User: My target is a helix-turn-helix protein from Pseudomonadota: MLTHRLKEARIRAGLSQERLGILAGIDEATASPRMNQYERGTHAPDFSLACKFAEVLNVPACYFYTVDDELAELTLSWVKLSCADKEKLLAQVKASIT

My starting minibinder is: SALFEGASAEEFEDLMEDAALEALRALDSGRAREEVVRVYRRHIRALRANAGSPREMRRIYRDFRRYLARLRRRLASQ

Predicted complex (target, then binder):
């Protein structure tokens, strides 16, 4: 998991490390030190916990694993699109690569 | 301060995070909030690229704080 994406998404949401951990279901007594470890990269959350972070932060879980910055930002935009706009975007992309 | 002069990259990241969160609590505009996040991200990258230079890390942190102060003044004058 890319730790800088977790931190950036948390900052965007306006949450402290402790508050994110609590909202994701981490025990309150350990939320702050565990979240610090995840963001520093000394421990990795499992995929189930990463999905809980994604839910709380309103980002797609793939965002945390997307190396390309432009693609990562696109994934943030994608989840905000209507079904119709997603279909339109996909059609435009297909036309551009043929 | 002695902490500020001898601070590690991690300590500067914590300081920049605190400043960003403080600014975001004061802002209710989605555009202003996204601008803070974008500028925060840029300064964090610069900080990490300069982790071996306390002088450059202090400069990057001060530049970020000045930006946040200017943003607040700009919004207050509208």
């Amino acid at each position: 998991m890319l730790t800088h994406r977790l931190k950036e998404a948390r900052i965007r949401a306006g949450l402290s490390q402790e508050r994110l951990g609590i909202l994701a279901g981490i025990d309150e007594a350990t939320a702050s030190p565990r979240m610090n470890q995840y963001e520093r990269g000394t421990h990795a959350p499992d995929f189930s916990l990463a999905c809980k972070f994604a839910e709380v932060l309103n980002v797609p879980a793939c965002y945390f694993y997307t190396v390309d910055d432009e693609l990562a930002e696109l994934t943030l935009s994608w989840v905000k699109l209507s079904c119709a706009d997603k279909e339109k975007l996909l059609a435009q992309v297909k036309a551009s690569i043929t | 301060s002695a902490l500020f002069e001898g601070a590690s990259a991690e300590e500067f990241e914590d300081l920049m995070e605190d400043a960003a969160l403080e600014a975001l609590r004061a802002l209710d505009s989605g555009r202003a909030r996204e601008e803070v996040v974008r500028v925060y991200r840029r300064h964090i990258r610069a900080l990490r690229a300069n982790a071996g230079s306390p002088r450059e890390m202090r400069r990057i942190y001060r530049d970020f704080r000045r930006y946040l102060a200017r943003l607040r003044r700009r919004l207050a004058s509208q």

How does it sit on the target?

Advisor: The helical binder has no reliably predicted placement. All structures and outcomes here are computed, with each swap's effect inferred from the modelled interface rather than measured. Each variant is compared with the template, the best design so far. Swaps always refer to the binder.

User: Does E10Y+L21V weaken binding?

Advisor: Yes, it is predicted to. Both swaps lie in the binder's second helix, and neither design docks convincingly, so contacts cannot explain the decline.

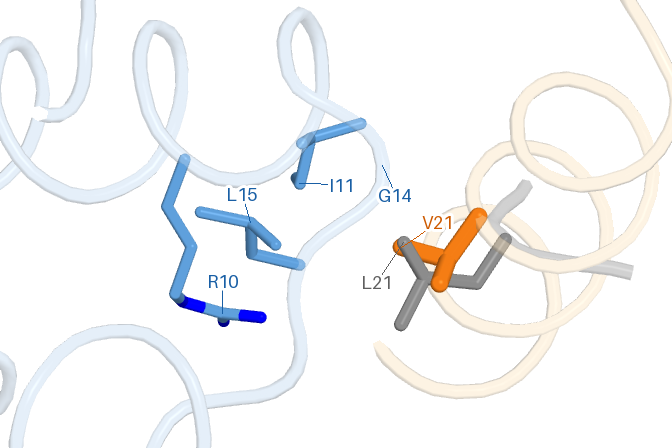
L21V near target Arg10, Ile11, Gly14 and Leu15, with the old side chain gray, the new one orange and target residues blue. Throughout, dashed lines are the polar contacts of just the one model drawn; a bond that most other predictions lack is treated as absent in the text.

User: Would E10A+Y40L be worth keeping?

Advisor: No, predicted binding declines. The pair removes a charge from the second helix and an aromatic ring from the third, but placement stays too uncertain to say which matters.

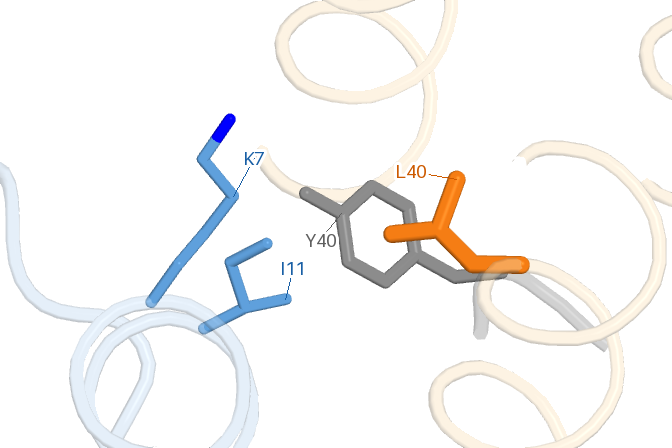
Y40L near target Lys7 and Ile11.

User: Assess whether L21V+G30D damages binding.

Advisor: It doesn't; predicted binding improves, and this becomes the template. A definite pose emerges, with the binder's compact, hydrophobic Val21 against target Ile11, Gly14 and Leu15. Asp30, in the third helix, has no consistent partner. Valine also appeared in a losing pair, so it cannot take sole credit.

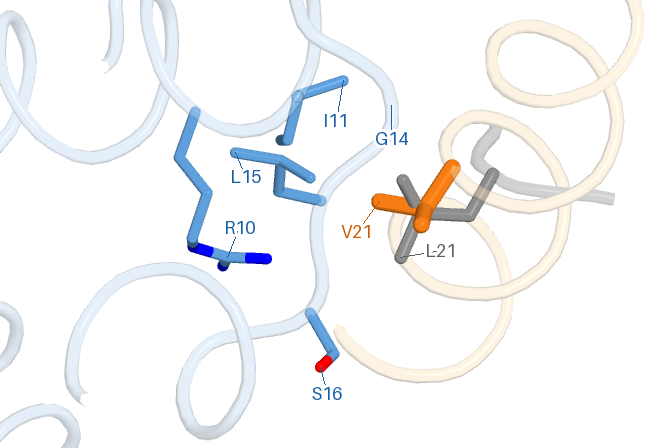
L21V beside target Ile11, Gly14 and Leu15.

User: Is binding preserved, improved or reduced following E34M+Y40M?

Advisor: Reduced, in the prediction, and the pose becomes uncertain. In the template's third helix, Glu34 grazes target Arg12 and Tyr40 rests on target Ile11. Methionine offers neither the charge nor the ring, and either loss could matter.

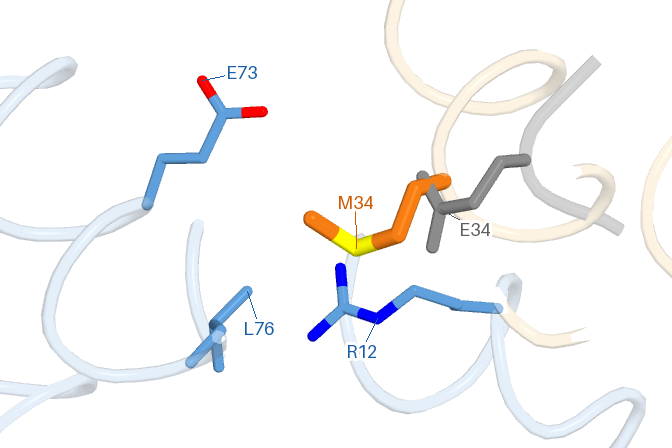
E34M near target Arg12, Glu73 and Leu76.

User: Imagine the template with E17A+V37A. How would its affinity compare?

Advisor: Predicted affinity is lower, with no dependable pose. The binder's Glu17, in the second helix, forms salt bridges with target Lys7 and Arg10 and touches Ile11. Its Val37, in the third, lies against target Glu8 and Arg12. Alanines are probably too short to replace those contacts.

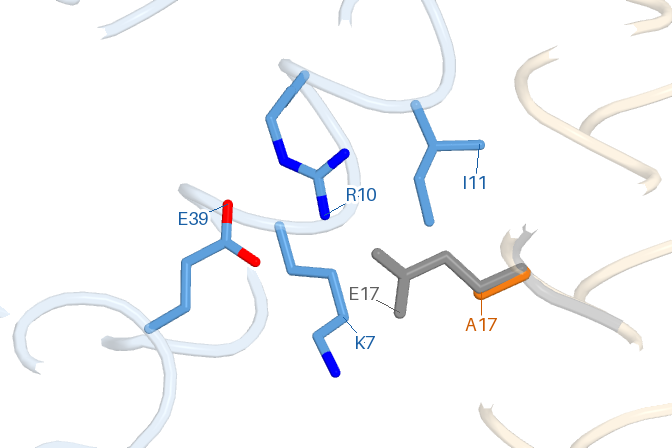
E17A overlaid on the template's pose, near target Lys7, Arg10, Ile11 and Glu39.

User: Before I order Y40E, does it hurt binding?

Advisor: Yes, predicted binding suffers badly, and the docking is lost. The binder's Tyr40 covers target Ile11, a hydrophobic side chain that likely suits a ring much better than a charged carboxylate.

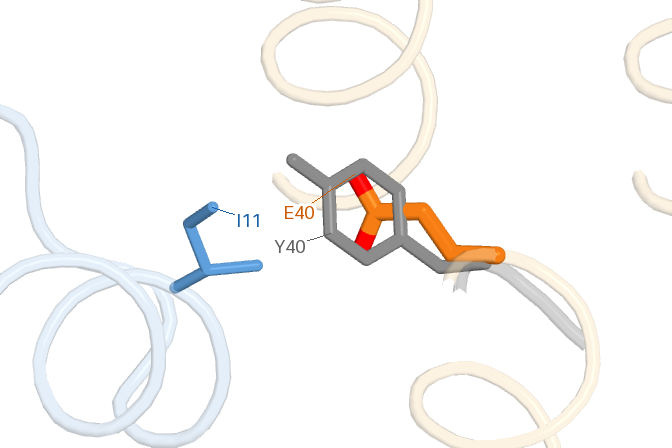
Y40E overlaid on the template's pose, near target Ile11.

User: Does E17N weaken binding?

Advisor: Yes, sharply in the model, leaving no settled pose. Asparagine is shorter and neutral, so it cannot form salt bridges with target Lys7 and Arg10. Those apparently outweigh any repulsion between the binder's Glu17 and nearby target Glu39.

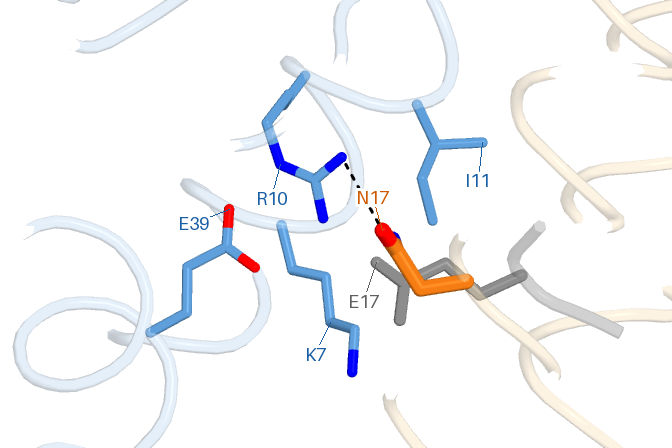
E17N near target Lys7, Arg10, Ile11 and Glu39.

User: Would E34D+R41K be worth adopting?

Advisor: Yes, predicted binding improves greatly, making this the template. Where the binder's Glu34 only brushed target Arg12, Asp34 forms a salt bridge. Further along the third helix, Lys41 keeps arginine's packing and salt bridge with target Glu8, loses the bridge to Glu73, and no longer sits close to Arg12's positive charge.

Target Arg12 also gains a salt bridge from binder Asp30 and packing from Leu24 and Arg33. This better setting for Arg12 plausibly explains the gain, though the swaps' shares are unknown.

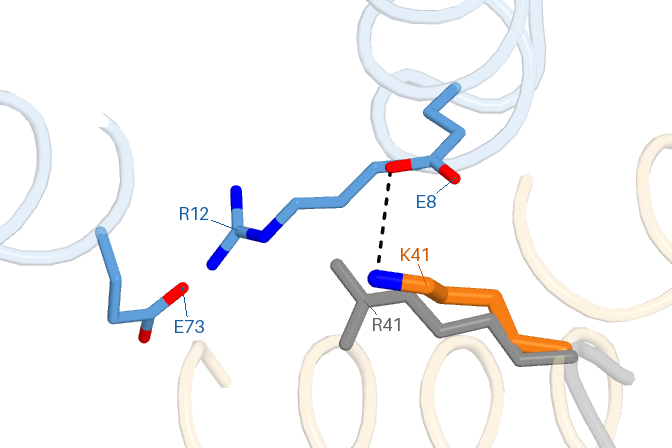
R41K near target Glu8, Arg12 and Glu73.

User: Assess whether L24S damages binding.

Advisor: It doesn't; modelled binding improves, so Ser24 joins the template. Leucine at this second-helix position leans on target Ile11 and Arg12. Serine still touches Arg12 and hydrogen-bonds to Ile11's backbone, while binder Glu17 gains packing against target Lys7. A small hydroxyl seems to suit this spot better than hydrophobic bulk.

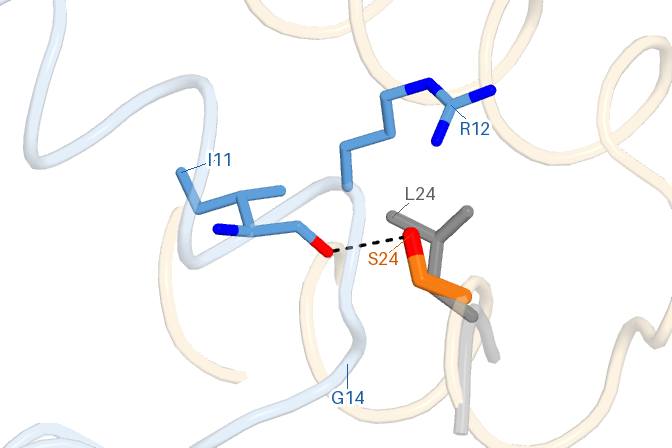
L24S beside target Ile11, Arg12 and Gly14.

User: Is binding preserved, improved or reduced following R25H?

Advisor: Preserved, as predicted, and the template keeps Arg25. That arginine hydrogen-bonds to the backbone of Gly14 in a target loop, whereas histidine rests against the same glycine. Either contact seems adequate.

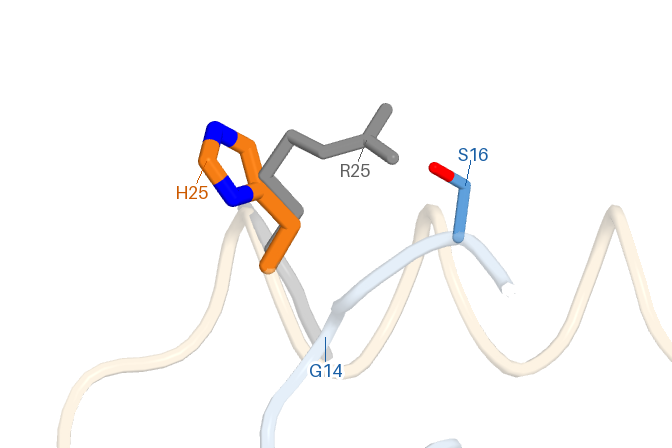
R25H near target Gly14 and Ser16.

User: How would affinity compare with only E10D changed?

Advisor: Predicted affinity is roughly unchanged, and the template stays. Neither acid makes a lasting target contact, which fits the lack of effect.

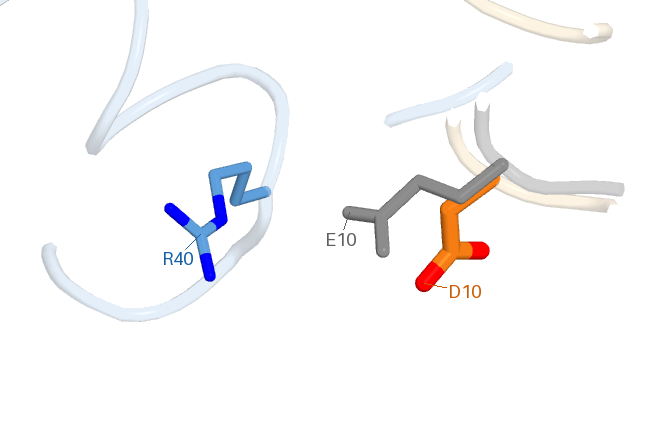
E10D with target Arg40.

User: Before I order A20E+D34S, does it hurt binding?

Advisor: Yes, predicted binding drops steeply, and no clear pose remains. Serine cannot reproduce the salt bridges that binder Asp34 makes in the template with target Arg12 and Lys80. Glutamate also adds bulk and charge where binder Ala20, in the second helix, just reaches target Ile11. Both could contribute.

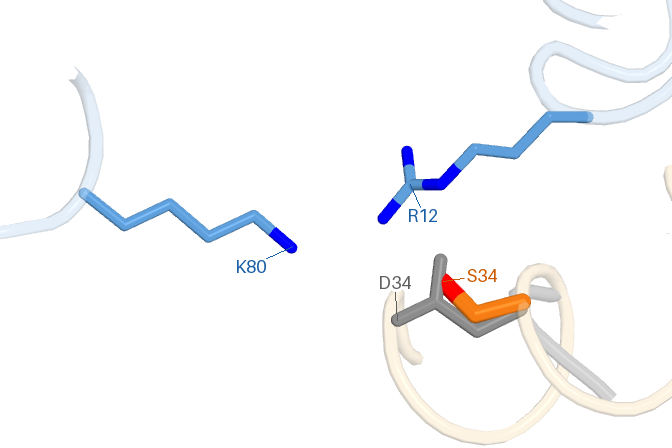
D34S overlaid on the template's pose, near target Arg12 and Lys80.

User: Does A20K+R25I weaken binding?

Advisor: Yes, severely in the prediction, with placement now uncertain. Lysine may crowd target Ile11, and isoleucine's side chain cannot hydrogen-bond to target Gly14. Histidine gave up that bond harmlessly, which casts suspicion on binder position 20 without clearing isoleucine.

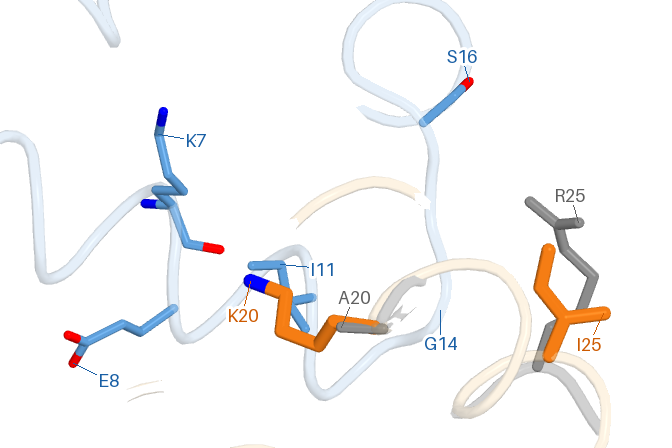
A20K+R25I overlaid on the template's pose, near target Lys7, Ile11 and Gly14.

User: Would V21L+S24M be worth keeping?

Advisor: No, predicted binding declines heavily. Binder Leu21 touches target Ile11, Gly14 and Leu15, just as valine does. Met24 lies against target Ile11, Arg12 and Gly14 but lacks serine's backbone hydrogen bond. Larger side chains may hold the helix away from the target loop, despite touching it.

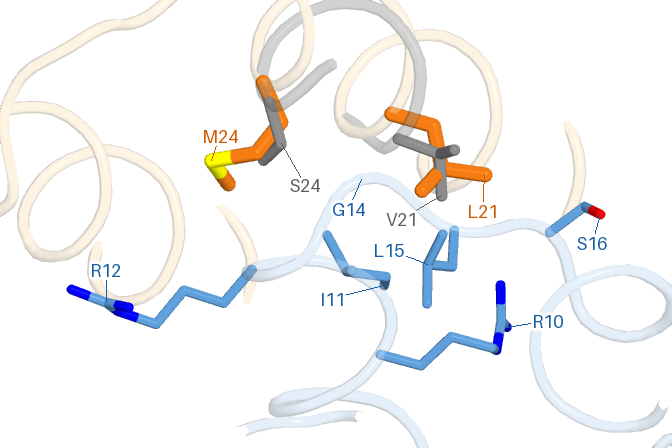
V21L+S24M beside target Ile11, Arg12, Gly14 and Leu15.

User: Assess whether E17I+K41N damages binding.

Advisor: It does; modelled binding suffers. Binder Ile17 keeps the packing on target Lys7 and Ile11 but loses both salt bridges. Asn41 trades the bridge to target Glu8 for a hydrogen bond. Binder Ala20 now packs against target Ile11, while binder Arg48 approaches the similarly charged target Lys7. The lost charge pairs are the likeliest cost.

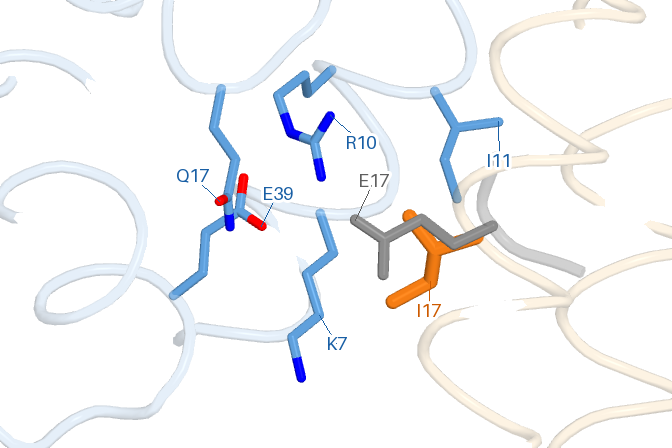
E17I near target Lys7, Arg10, Ile11 and Glu39.

User: Is binding preserved, improved or reduced following E17N+D34S?

Advisor: Reduced, according to the model, though the binder still docks. Its Asn17 hydrogen-bonds to target Arg10 and its Ser34 to target Arg12, apparently weaker substitutes for the acids' salt bridges. Both swaps appeared in steeper declines earlier, so their cost seems to depend on the surrounding sequence.

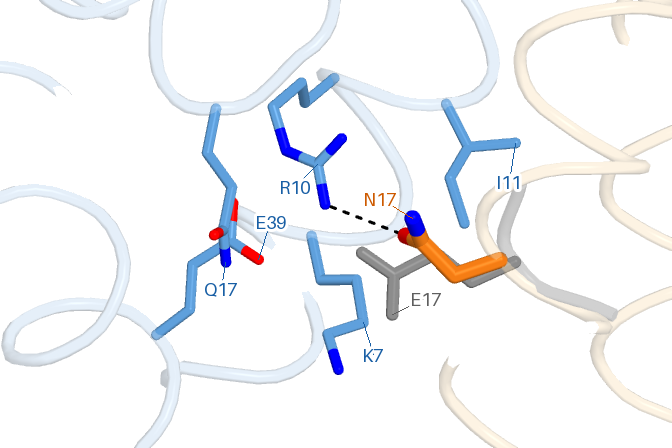
E17N near target Lys7, Arg10, Ile11 and Glu39.

User: Imagine the template with E17M+V37M. How would its affinity compare?

Advisor: It is expected to be lower. Binder Met17 still lies against target Lys7 and Ile11, without salt bridges. Met37 extends valine's contact with target Arg12 to Glu8 and Ile11, and binder Arg25 gains packing on target Gly14. Extra packing seemingly fails to make up for the missing charge.

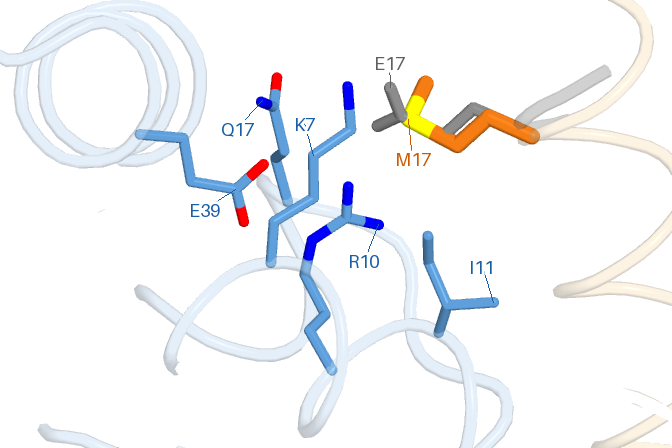
E17M near target Lys7, Arg10, Ile11 and Glu39.

User: Before I order A20L+R33Y, does it hurt binding?

Advisor: Yes, predicted binding falls sharply, with no trustworthy pose. Leucine adds bulk beside target Ile11, and a rigid ring replaces the flexible binder Arg33 that lies along target Arg12. Every enlargement of binder Ala20 has accompanied a large loss, suggesting limited room, but none is isolated.

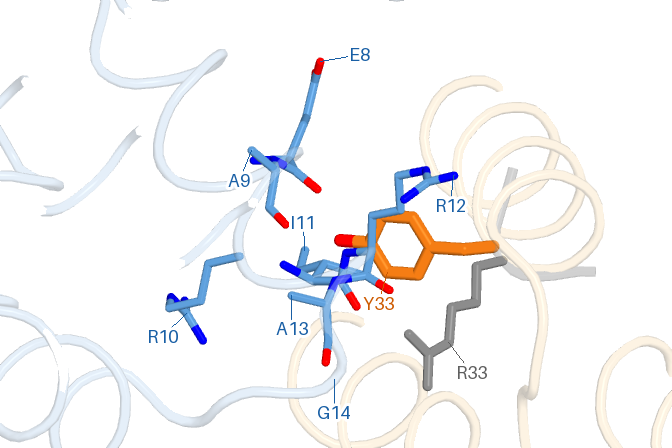
R33Y overlaid on the template's pose, near target Ile11, Arg12 and Ala13.

User: Does D34P+Y40L weaken binding?

Advisor: Yes, greatly in the model, and the binder shifts to a different pose. Neither new residue keeps a stable target contact, so the bridges to target Arg12 and Lys80 and the ring on Ile11 are gone. Proline may also distort the binder's third helix.

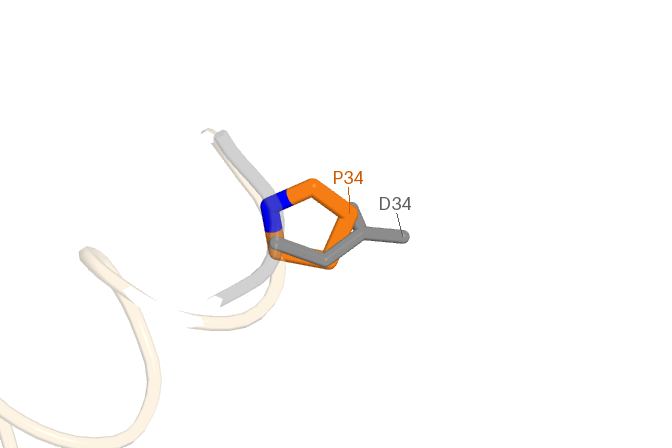
D34P, with the template laid onto the variant's pose and no target residue close enough to draw.

User: Which design comes out best, and what does this target want?

Advisor: The best carries L21V+L24S+G30D+E34D+R41K. It has a confidently modelled interface and far better predicted binding than the start. Its sequence is: SALFEGASAEEFEDLMEDAAVEASRALDSDRARDEVVRVYKRHIRALRANAGSPREMRRIYRDFRRYLARLRRRLASQ

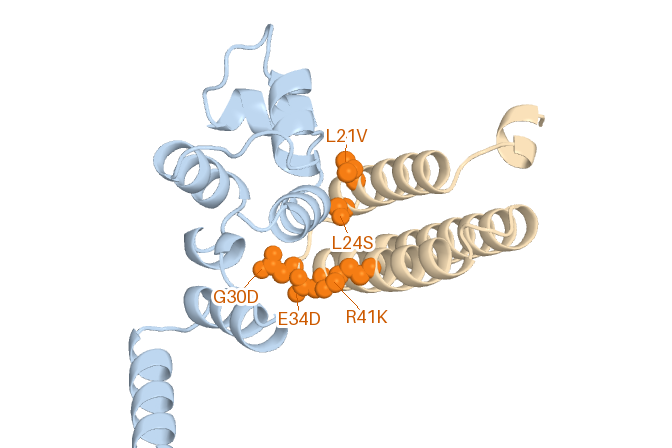
The whole final complex, with the target pale blue, the binder pale orange and side chains that differ from the start as orange spheres.

The predictions favor matching the charges around target Ile11 and Arg12. On the binder, that means Glu17 for target Lys7 and Arg10, Asp30 and Asp34 for Arg12, with Asp34 also reaching Lys80, and Lys41 for Glu8.

They also favor a close fit. Binder Tyr40 covers target Ile11, Val21 meets Ile11 and the Gly14–Leu15 loop, Ser24 bonds to Ile11's backbone, and Arg33 and Val37 lie along Arg12. Binder position 25 accepts arginine or histidine, and position 10 either acid.

The clearest things to avoid are neutralizing binder Glu17 and putting an acid in place of Tyr40. On the less direct evidence of paired swaps, the predictions also disfavor bulk at binder positions 20, 21 and 24, and loss of the charge at 34.